# Reading a minibinder interface on the IS21 transposase

The starting design is a helical minibinder of 93 residues. It lays its first helix against the target, the integrase catalytic domain of the transposase for insertion sequence element IS21 from Pseudomonas aeruginosa. All structures and binding outcomes here are computed, not measured.

Target sequence: FETQPRYQLQHDWGEVEVEVAGQRCKVNFAVNTLGFSRRFHVFAAPKQDAEHTYESLVRAFRYFGGCVKTVLVDNQKAAVLKNNNGKVVFNSGFLLLADHYNFLPRACRPRRARTKGKVERMVKYLKENFFVRYRRFDSFTHVNQQLEQWIADVADKRELRQFKETPEQRFALEQ

Starting design: NYTREEIERKFRAFVRKYYLFMNRVWAAEDSYDSEEKKELEKDAEEGLRDMLQEIKKLYKNEELRRRIYSYLKKELSPKLYKYVVRELKKVLQ

Predicted complex (target, then binder):
């Protein structure tokens, strides 16, 4: 299949220890990356459970102004109950989300692959370029406000070496 | 005759079989080991047959039939589409 704009969103979680409301805590951040433009959305949350996983996708679809053809997920319980090399049993909550937004759920193989390499690099990118610099926040709302601003000002305008373009430029083809 | 809601529900049931089939196809495509790939292709064949039986149940309804063919033609590569249609014709005989 030829890769099209809005064809695939890759989802993953990262975590980092920062200061929130004067206390060190683990901040979980869901990264949702568009495969074509490499534009992404980040949602910071206190947990990586099903509720926050689905919320991250809803927020990403809102941020991108629409949905995608496929959502590629890791074999986490919020999305995948069993995966025997492609024989997948999806979480019923995730299937309700897929039905509502009309996307095809795709699970990563339990084995390796470069299947999620794009989003894994974005988790690393966030740690090295945002969370290195921004270490203190008043609340999770403040974390998310700072992330959204930084994505618009910095991340969306980074040059993608492969294409000599920015995610913002490529995203214009995905609207 | 089905209501509009019944048409959408039945079409979504087909789509669920479609993505379960495709998850098996994608797993086979991602395999580098020839023996594993053969096993995964067999699993994909089973997924295909499940999807074809679902299509057979829906085939009498003209609107569902047209939507399913249109969907498969849009979503599958030309090569895979021809293969799937060929196998569907066998099931319908």

On binder helix 1, Tyr18, Tyr19 and Leu20 cover a hydrophobic patch made of target Phe90, Leu95, Leu104 and Pro105. Binder Asn23 hydrogen-bonds to the backbone of target Pro105 and Ala107. Around them, binder Asp30, Glu36, Asp43 and Glu75 form salt bridges with target Arg106, Arg109, Lys87 and Lys69, respectively.

Each variant edits the running best, which at first is the starting design.

## Lysine 74 to tyrosine

Q: Binder Lys74, on helix 3, has no lasting contact with the target. In predicted binding, is tyrosine here an improvement or a regression?

A: Neither; it performs on par, and the starting design stays. The tyrosine only grazes target Lys69, and new contacts between helix 1 and target Phe1 and Thr3 bring no evident benefit.

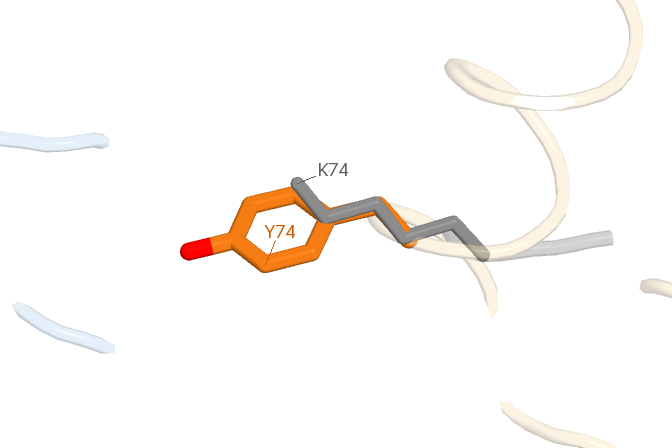
Lysine 74 to tyrosine, with the old side chain gray and the new one orange; target residues, blue in other close-ups, are too distant to appear. Throughout, dashed lines are the polar contacts of just the one model drawn; the text counts only contacts that most of the models share.

## Tryptophan 26 to aspartate

Q: Binder Trp26, on helix 1, rests against target Arg106. Does changing it to aspartate weaken predicted binding?

A: Yes, greatly, and the edit is dropped. The variant has no reliable modelled placement. Aspartate could in principle pair with arginine, but it probably cannot replace the broad packing surface of a ring.

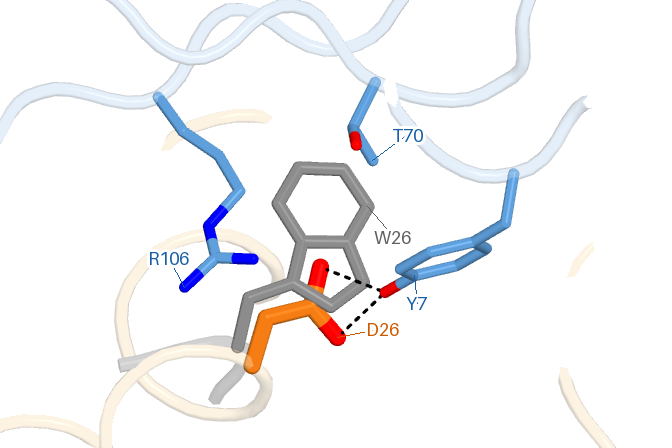
Tryptophan 26 to aspartate, with the old binder overlaid on the new pose, near target Tyr7, Thr70 and Arg106.

## Leucine 20 to aspartate and glutamate 75 to histidine

Q: Binder Leu20, on helix 1, touches target Phe90, while Glu75, on helix 3, pairs with target Lys69. With aspartate and histidine in their places, is the variant predicted to bind more tightly?

A: Yes, more tightly, and it becomes the running best. Asp20 only brushes target Gly86 and Val88, and His75 makes a backbone hydrogen bond with target Lys69. Binder Arg16 gains target Leu95 and binder Trp26 gains target Leu104, while binder Tyr19 leaves target Phe90. Helix 1 may settle more favorably, but neither edit can be credited alone.

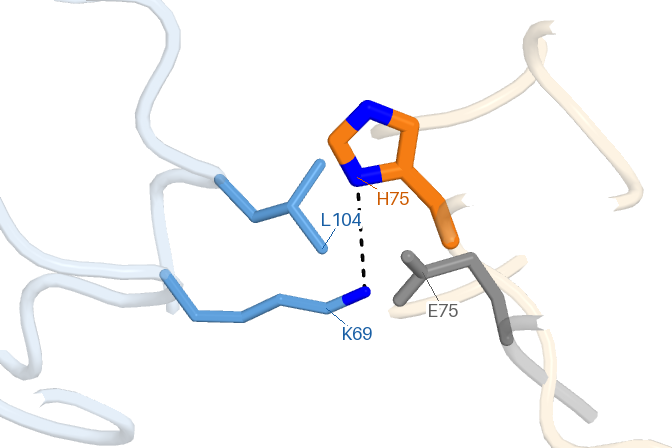
Glutamate 75 to histidine, with target Lys69 and Leu104.

## Tryptophan 26 to phenylalanine

Q: Binder Trp26 now lies against target Thr70, Leu104 and Arg106. Is phenylalanine an improvement or a regression over the running best?

A: A predicted improvement, and it is carried forward. Phe26 gives up target Thr70 but keeps the other two partners, and binder Met22 now reaches target Leu104. The smaller ring may let the helix fit this target strand more closely.

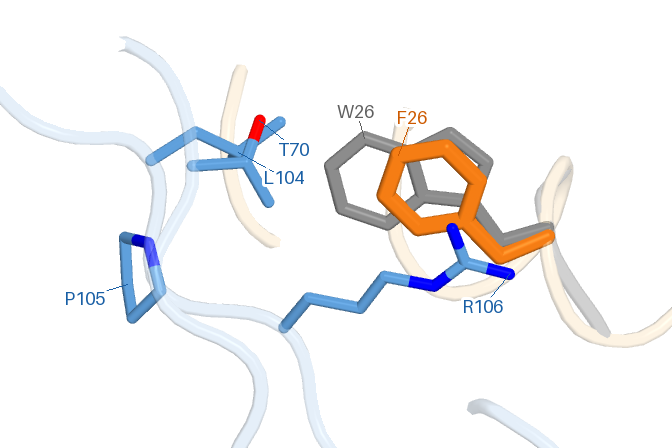
Tryptophan 26 to phenylalanine, beside target Thr70, Leu104, Pro105 and Arg106.

## Tyrosine 32 to aspartate and lysine 74 to tyrosine

Q: Binder Tyr32, in a loop, leans on target Arg112, and binder Lys74 skims target Lys69 and Asn102. Do aspartate at 32 and tyrosine at 74 weaken predicted binding?

A: No, they strengthen it slightly, and both join the running best. Asp32 forms a salt bridge with target Arg114. Tyr74 lies against target Lys69 with a backbone hydrogen bond, and binder His75 hydrogen-bonds to target Asn102. An acid plausibly suits the arginine-rich stretch. Tyr74 alone was neutral earlier, but its neighbor has since changed, so the credit stays unresolved.

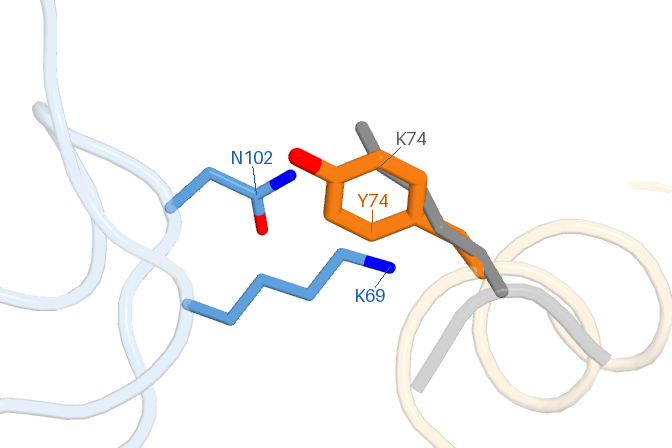
Lysine 74 to tyrosine, with target Lys69 and Asn102.

## Alanine 27 to glutamate

Q: Binder Ala27, on helix 1, sits against target Arg109. Is the glutamate variant expected to bind more tightly than the running best?

A: No, less tightly, so alanine stays. Glu27 meets target Asn85 and Gly86 and forms salt bridges with target Arg109 and Arg112. However, binder Asp32 and Glu36 lose their bridges to target Arg114 and Arg109. The longer side chain seems to disrupt existing pairs as it makes its own.

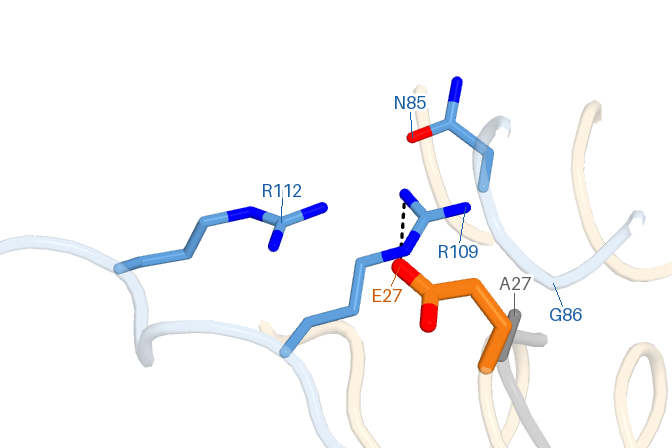
Alanine 27 to glutamate, among target Asn85, Gly86, Arg109 and Arg112.

## Methionine 22 to alanine and aspartate 43 to asparagine

Q: Binder Met22, on helix 1, touches target Leu104, and Asp43, on helix 2, pairs with target Lys87. Are alanine and asparagine here an improvement or a regression?

A: A predicted regression, and neither is kept. Both residues still touch their partners, but the salt bridge disappears, as do hydrogen bonds from binder Tyr74 and His75. Lost charge, reduced hydrophobic bulk or both could be responsible.

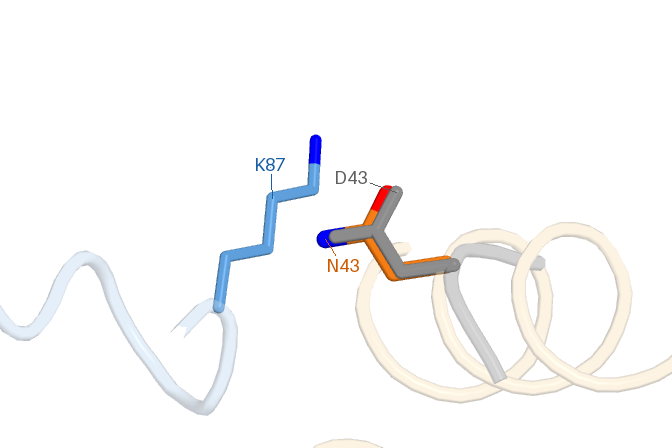
Aspartate 43 to asparagine, next to target Lys87.

## Valine 15 to lysine

Q: Binder Val15, on helix 1, hardly reaches target Asp99. Does lysine here weaken binding?

A: No, predicted binding looks unaffected, and the running best stands. Lys15 forms a salt bridge with target Asp99. Binder Arg12 and Arg16 already pair with that acid, so another positive charge may add little.

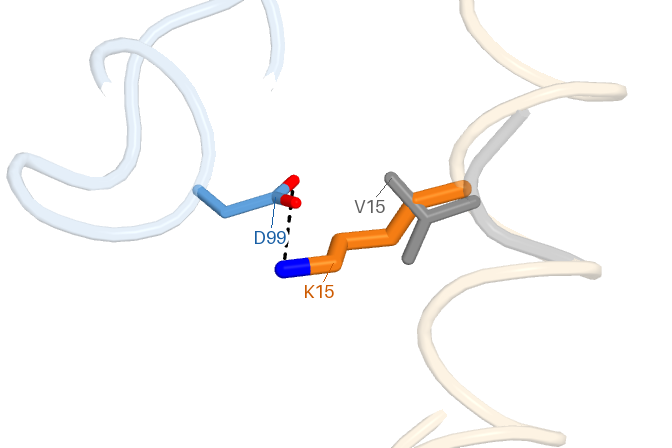
Valine 15 to lysine, with target Asp99.

## Phenylalanine 26 to tryptophan

Q: Binder Phe26 covers target Leu104 and Arg106. With tryptophan restored, is the variant predicted to bind more tightly?

A: No, less tightly, so phenylalanine remains. Trp26 regains target Thr70, but binder Met22 loses target Leu104. This mirrors the earlier swap and supports the idea that the larger ring hinders its neighbor's packing.

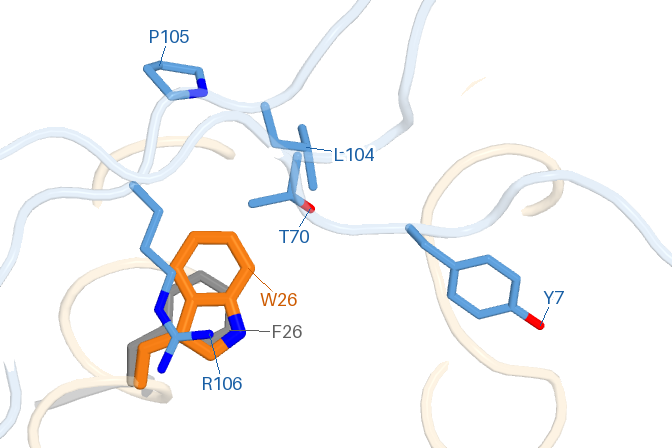
Phenylalanine 26 to tryptophan, with target Tyr7, Thr70, Leu104, Pro105 and Arg106.

## Tyrosine 19 to arginine and methionine 22 to alanine

Q: Binder Tyr19, on helix 1, nestles among target Leu95, Ala98, Leu104 and Pro105 and hydrogen-bonds to target Asp99. Binder Met22 also touches that Leu104. Are arginine at 19 and alanine at 22 an improvement or a regression?

A: A large predicted regression, and both are dropped. Arg19 pairs with target Asp99 but loses Ala98, while binder Arg16 loses target Leu95 and Asp99. Ala22 still touches target Leu104. Removing a ring and a methionine together probably leaves the hydrophobic patch poorly covered.

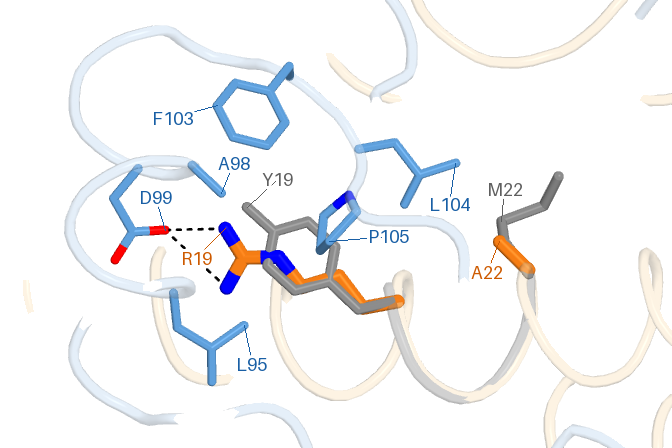
Tyrosine 19 to arginine and methionine 22 to alanine, with target Leu95, Ala98, Asp99, Leu104 and Pro105.

## Arginine 12 to histidine and alanine 27 to leucine

Q: On binder helix 1, Arg12 forms a salt bridge with target Asp99, and Ala27 meets target Arg109. Do histidine at 12 and leucine at 27 weaken predicted binding?

A: Yes, severely, and neither is kept. His12 touches target Asp99 without the bridge. Leu27 extends to target Asn85 and Gly86, while binder Asp32 and Glu36 each lose a salt bridge. Crowding at 27 would fit the glutamate result, though the edit at 12 may also matter.

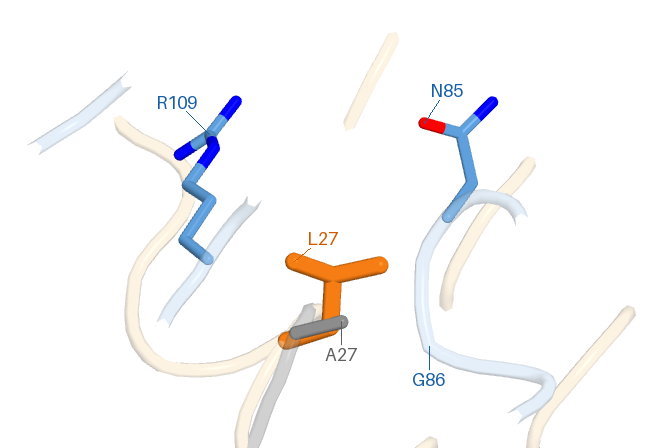
Alanine 27 to leucine, near target Asn85, Gly86 and Arg109.

## Alanine 27 to glycine and aspartate 30 to tyrosine

Q: Binder Ala27 and Asp30, on helix 1, both touch target Arg109, and Asp30 pairs with target Arg106. With glycine at 27 and tyrosine at 30, is tighter binding predicted?

A: No, far weaker binding, and the running best stands. Gly27 makes only faint contact. Tyr30 spreads over target Arg106, Arg109, Arg114 and Thr115 and makes hydrogen bonds, but cannot form the salt bridge. That loss, or glycine's tendency to destabilize helices, may outweigh the added contacts.

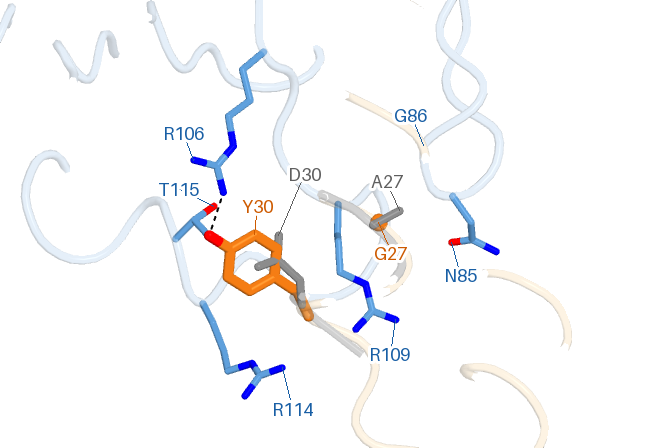
Aspartate 30 to tyrosine and alanine 27 to glycine, with target Asn85, Arg106, Arg109, Arg114 and Thr115.

## Serine 31 to alanine and histidine 75 to phenylalanine

Q: Binder Ser31, in a loop, grazes target Arg109, and binder His75 hydrogen-bonds to target Asn102. Are alanine and phenylalanine here an improvement or a regression?

A: Neither; predicted binding is on par, and the edits are not kept. Ala31 remains marginal, while Phe75 rests on target Lys69 and Asn102. Its packing may offset the lost hydrogen bond.

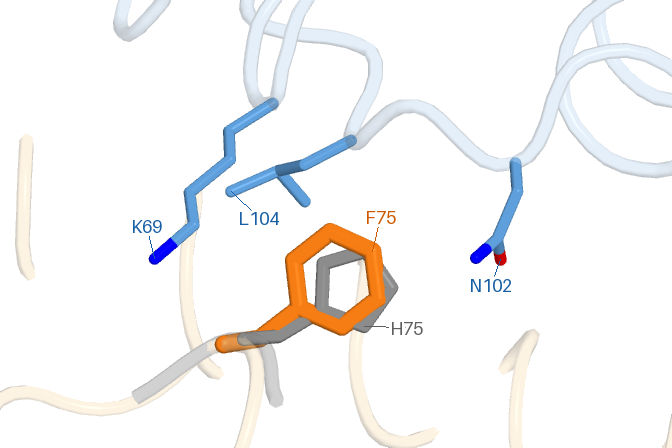
Histidine 75 to phenylalanine, with target Lys69, Asn102 and Leu104.

## Arginine 16 to glutamine and glutamate 36 to histidine

Q: Binder Arg16, on helix 1, touches target Leu95 and pairs with target Asp99. Binder Glu36, on helix 2, bridges target Arg109 and Arg112. Do glutamine at 16 and histidine at 36 weaken predicted binding?

A: Yes, they do, and both are dropped. Gln16 merely brushes target Leu95, and His36 skims target Asn85, Arg109 and Arg111. Losing charge pairs at both sites is the likely cause, though their shares cannot be separated.

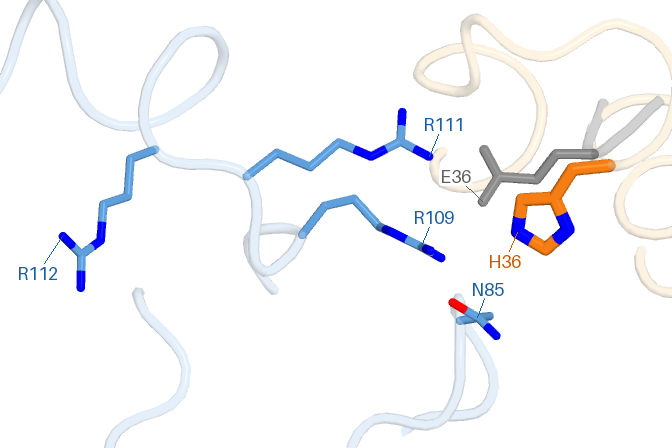
Glutamate 36 to histidine, with target Asn85, Arg109, Arg111 and Arg112.

## Tyrosine 18 to phenylalanine and serine 31 to alanine

Q: Binder Tyr18, on helix 1, lies against target Leu104, and binder Ser31 just reaches target Arg109. With phenylalanine and alanine in their places, is the variant expected to bind more tightly?

A: No, about as tightly, so the running best is unchanged. Both positions keep their contacts, suggesting that neither hydroxyl is needed. Some salt bridges vanish elsewhere, and the contacts do not explain why this costs so little.

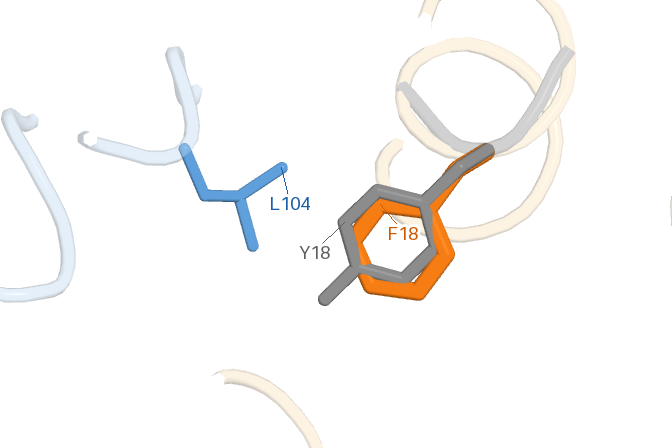
Tyrosine 18 to phenylalanine, beside target Leu104.

## Tyrosine 19 to arginine and glutamate 41 to tyrosine

Q: Binder Tyr19 sits on the target's hydrophobic patch, while Glu41, on helix 2, has no consistent target partner. Are arginine at 19 and tyrosine at 41 an improvement or a regression?

A: A predicted regression, and neither is kept. Tyr41 finds target Phe1. Arg19 again pairs with target Asp99 as binder Arg16 loses its hold there. Both Arg19 variants fare poorly, which points toward that edit, although neither isolates it.

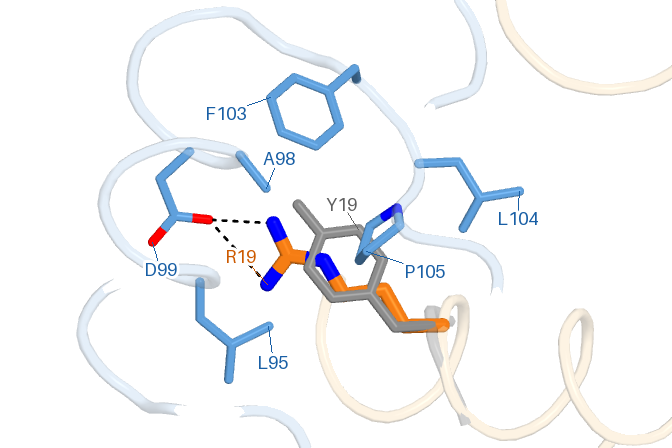
Tyrosine 19 to arginine, with target Leu95, Ala98, Asp99, Leu104 and Pro105.

## Tyrosine 19 to phenylalanine

Q: Besides its hydrophobic contacts, binder Tyr19 hydrogen-bonds to target Asp99. Does phenylalanine here weaken binding?

A: No, modelled binding looks unaffected, and tyrosine stays. Phe19 loses the hydrogen bond but retains target Leu95, Ala98, Leu104 and Pro105. The ring appears to matter more than the hydroxyl.

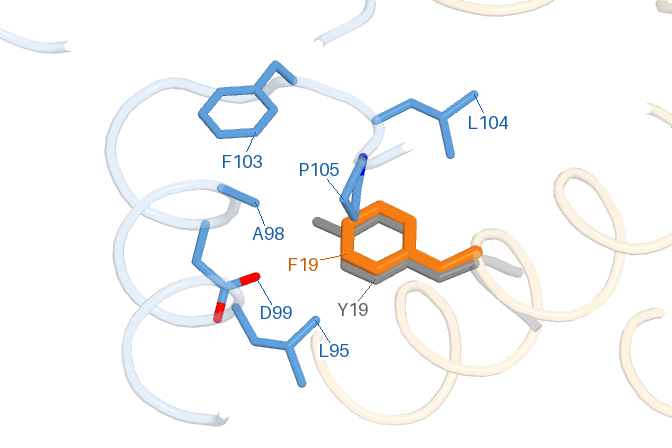
Tyrosine 19 to phenylalanine, among target Leu95, Ala98, Asp99, Leu104 and Pro105.

## Phenylalanine 26 to tryptophan and alanine 27 to glutamine

Q: Binder Phe26 rests on target Leu104 and Arg106, and binder Ala27 on target Arg109. With tryptophan and glutamine in their places, is the variant predicted to bind more tightly?

A: No, far less tightly, and both are dropped. Trp26 adds target Thr70, and Gln27 reaches target Asn85 and hydrogen-bonds to the backbone of target Gly86. Meanwhile, binder Tyr19 loses target Ala98 and Asp99. The setback exceeds that of tryptophan alone, suggesting a further cost from bulk at 27.

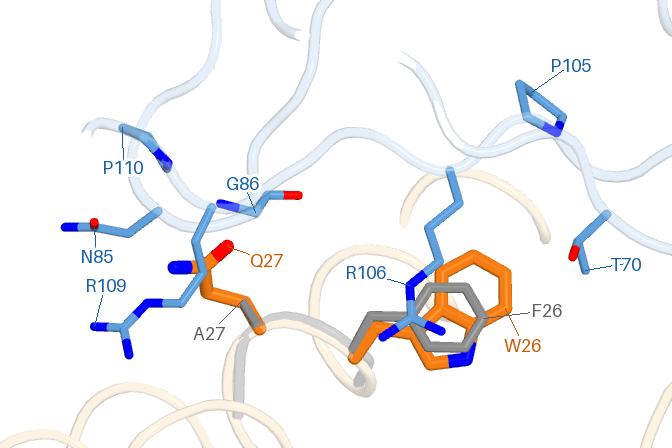
Phenylalanine 26 to tryptophan and alanine 27 to glutamine, with target Thr70, Asn85, Gly86, Arg106 and Arg109.

## What this target wants from a binder

The overall best design is: NYTREEIERKFRAFVRKYYDFMNRVFAAEDSDDSEEKKELEKDAEEGLRDMLQEIKKLYKNEELRRRIYSYLKYHLSPKLYKYVVRELKKVLQ

It carries leucine 20 to aspartate, tryptophan 26 to phenylalanine, tyrosine 32 to aspartate, lysine 74 to tyrosine and glutamate 75 to histidine. Its predicted binding is far better than the starting design's, and its interface is modelled with confidence.

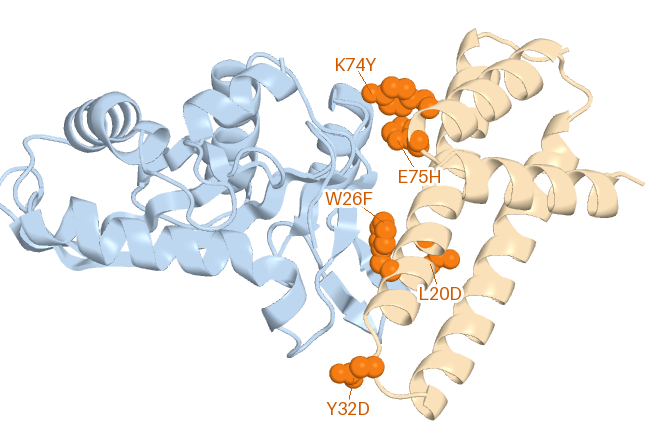
The final complex, with the target pale blue, the binder pale orange and the side chains that differ from the start as orange spheres.

The predictions favor a binder helix that lays rings at 18, 19 and 26, along with Met22, around target Leu104. Tyrosine or phenylalanine serves at 18 and 19, while 26 prefers phenylalanine to tryptophan. Alanine fares best at 27, facing target Arg109. Binder Asn23 hydrogen-bonds to the target backbone in both the starting and final designs, though no variant tests it.

Around this center, the predictions favor complementary charge: binder Arg12 and Arg16 near target Asp99, acids at binder 30, 32 and 36 facing the target's arginines, and binder Asp43 beside target Lys87. At the edge, binder Tyr74 and His75 meet target Lys69 and Asn102, and phenylalanine is tolerated at 75.

They disfavor aspartate at binder 26, and variants that put arginine at 19, put glycine or a longer side chain at 27, or remove the paired charges. An added contact seems worthwhile only when the existing packing and charge pairs can accommodate it.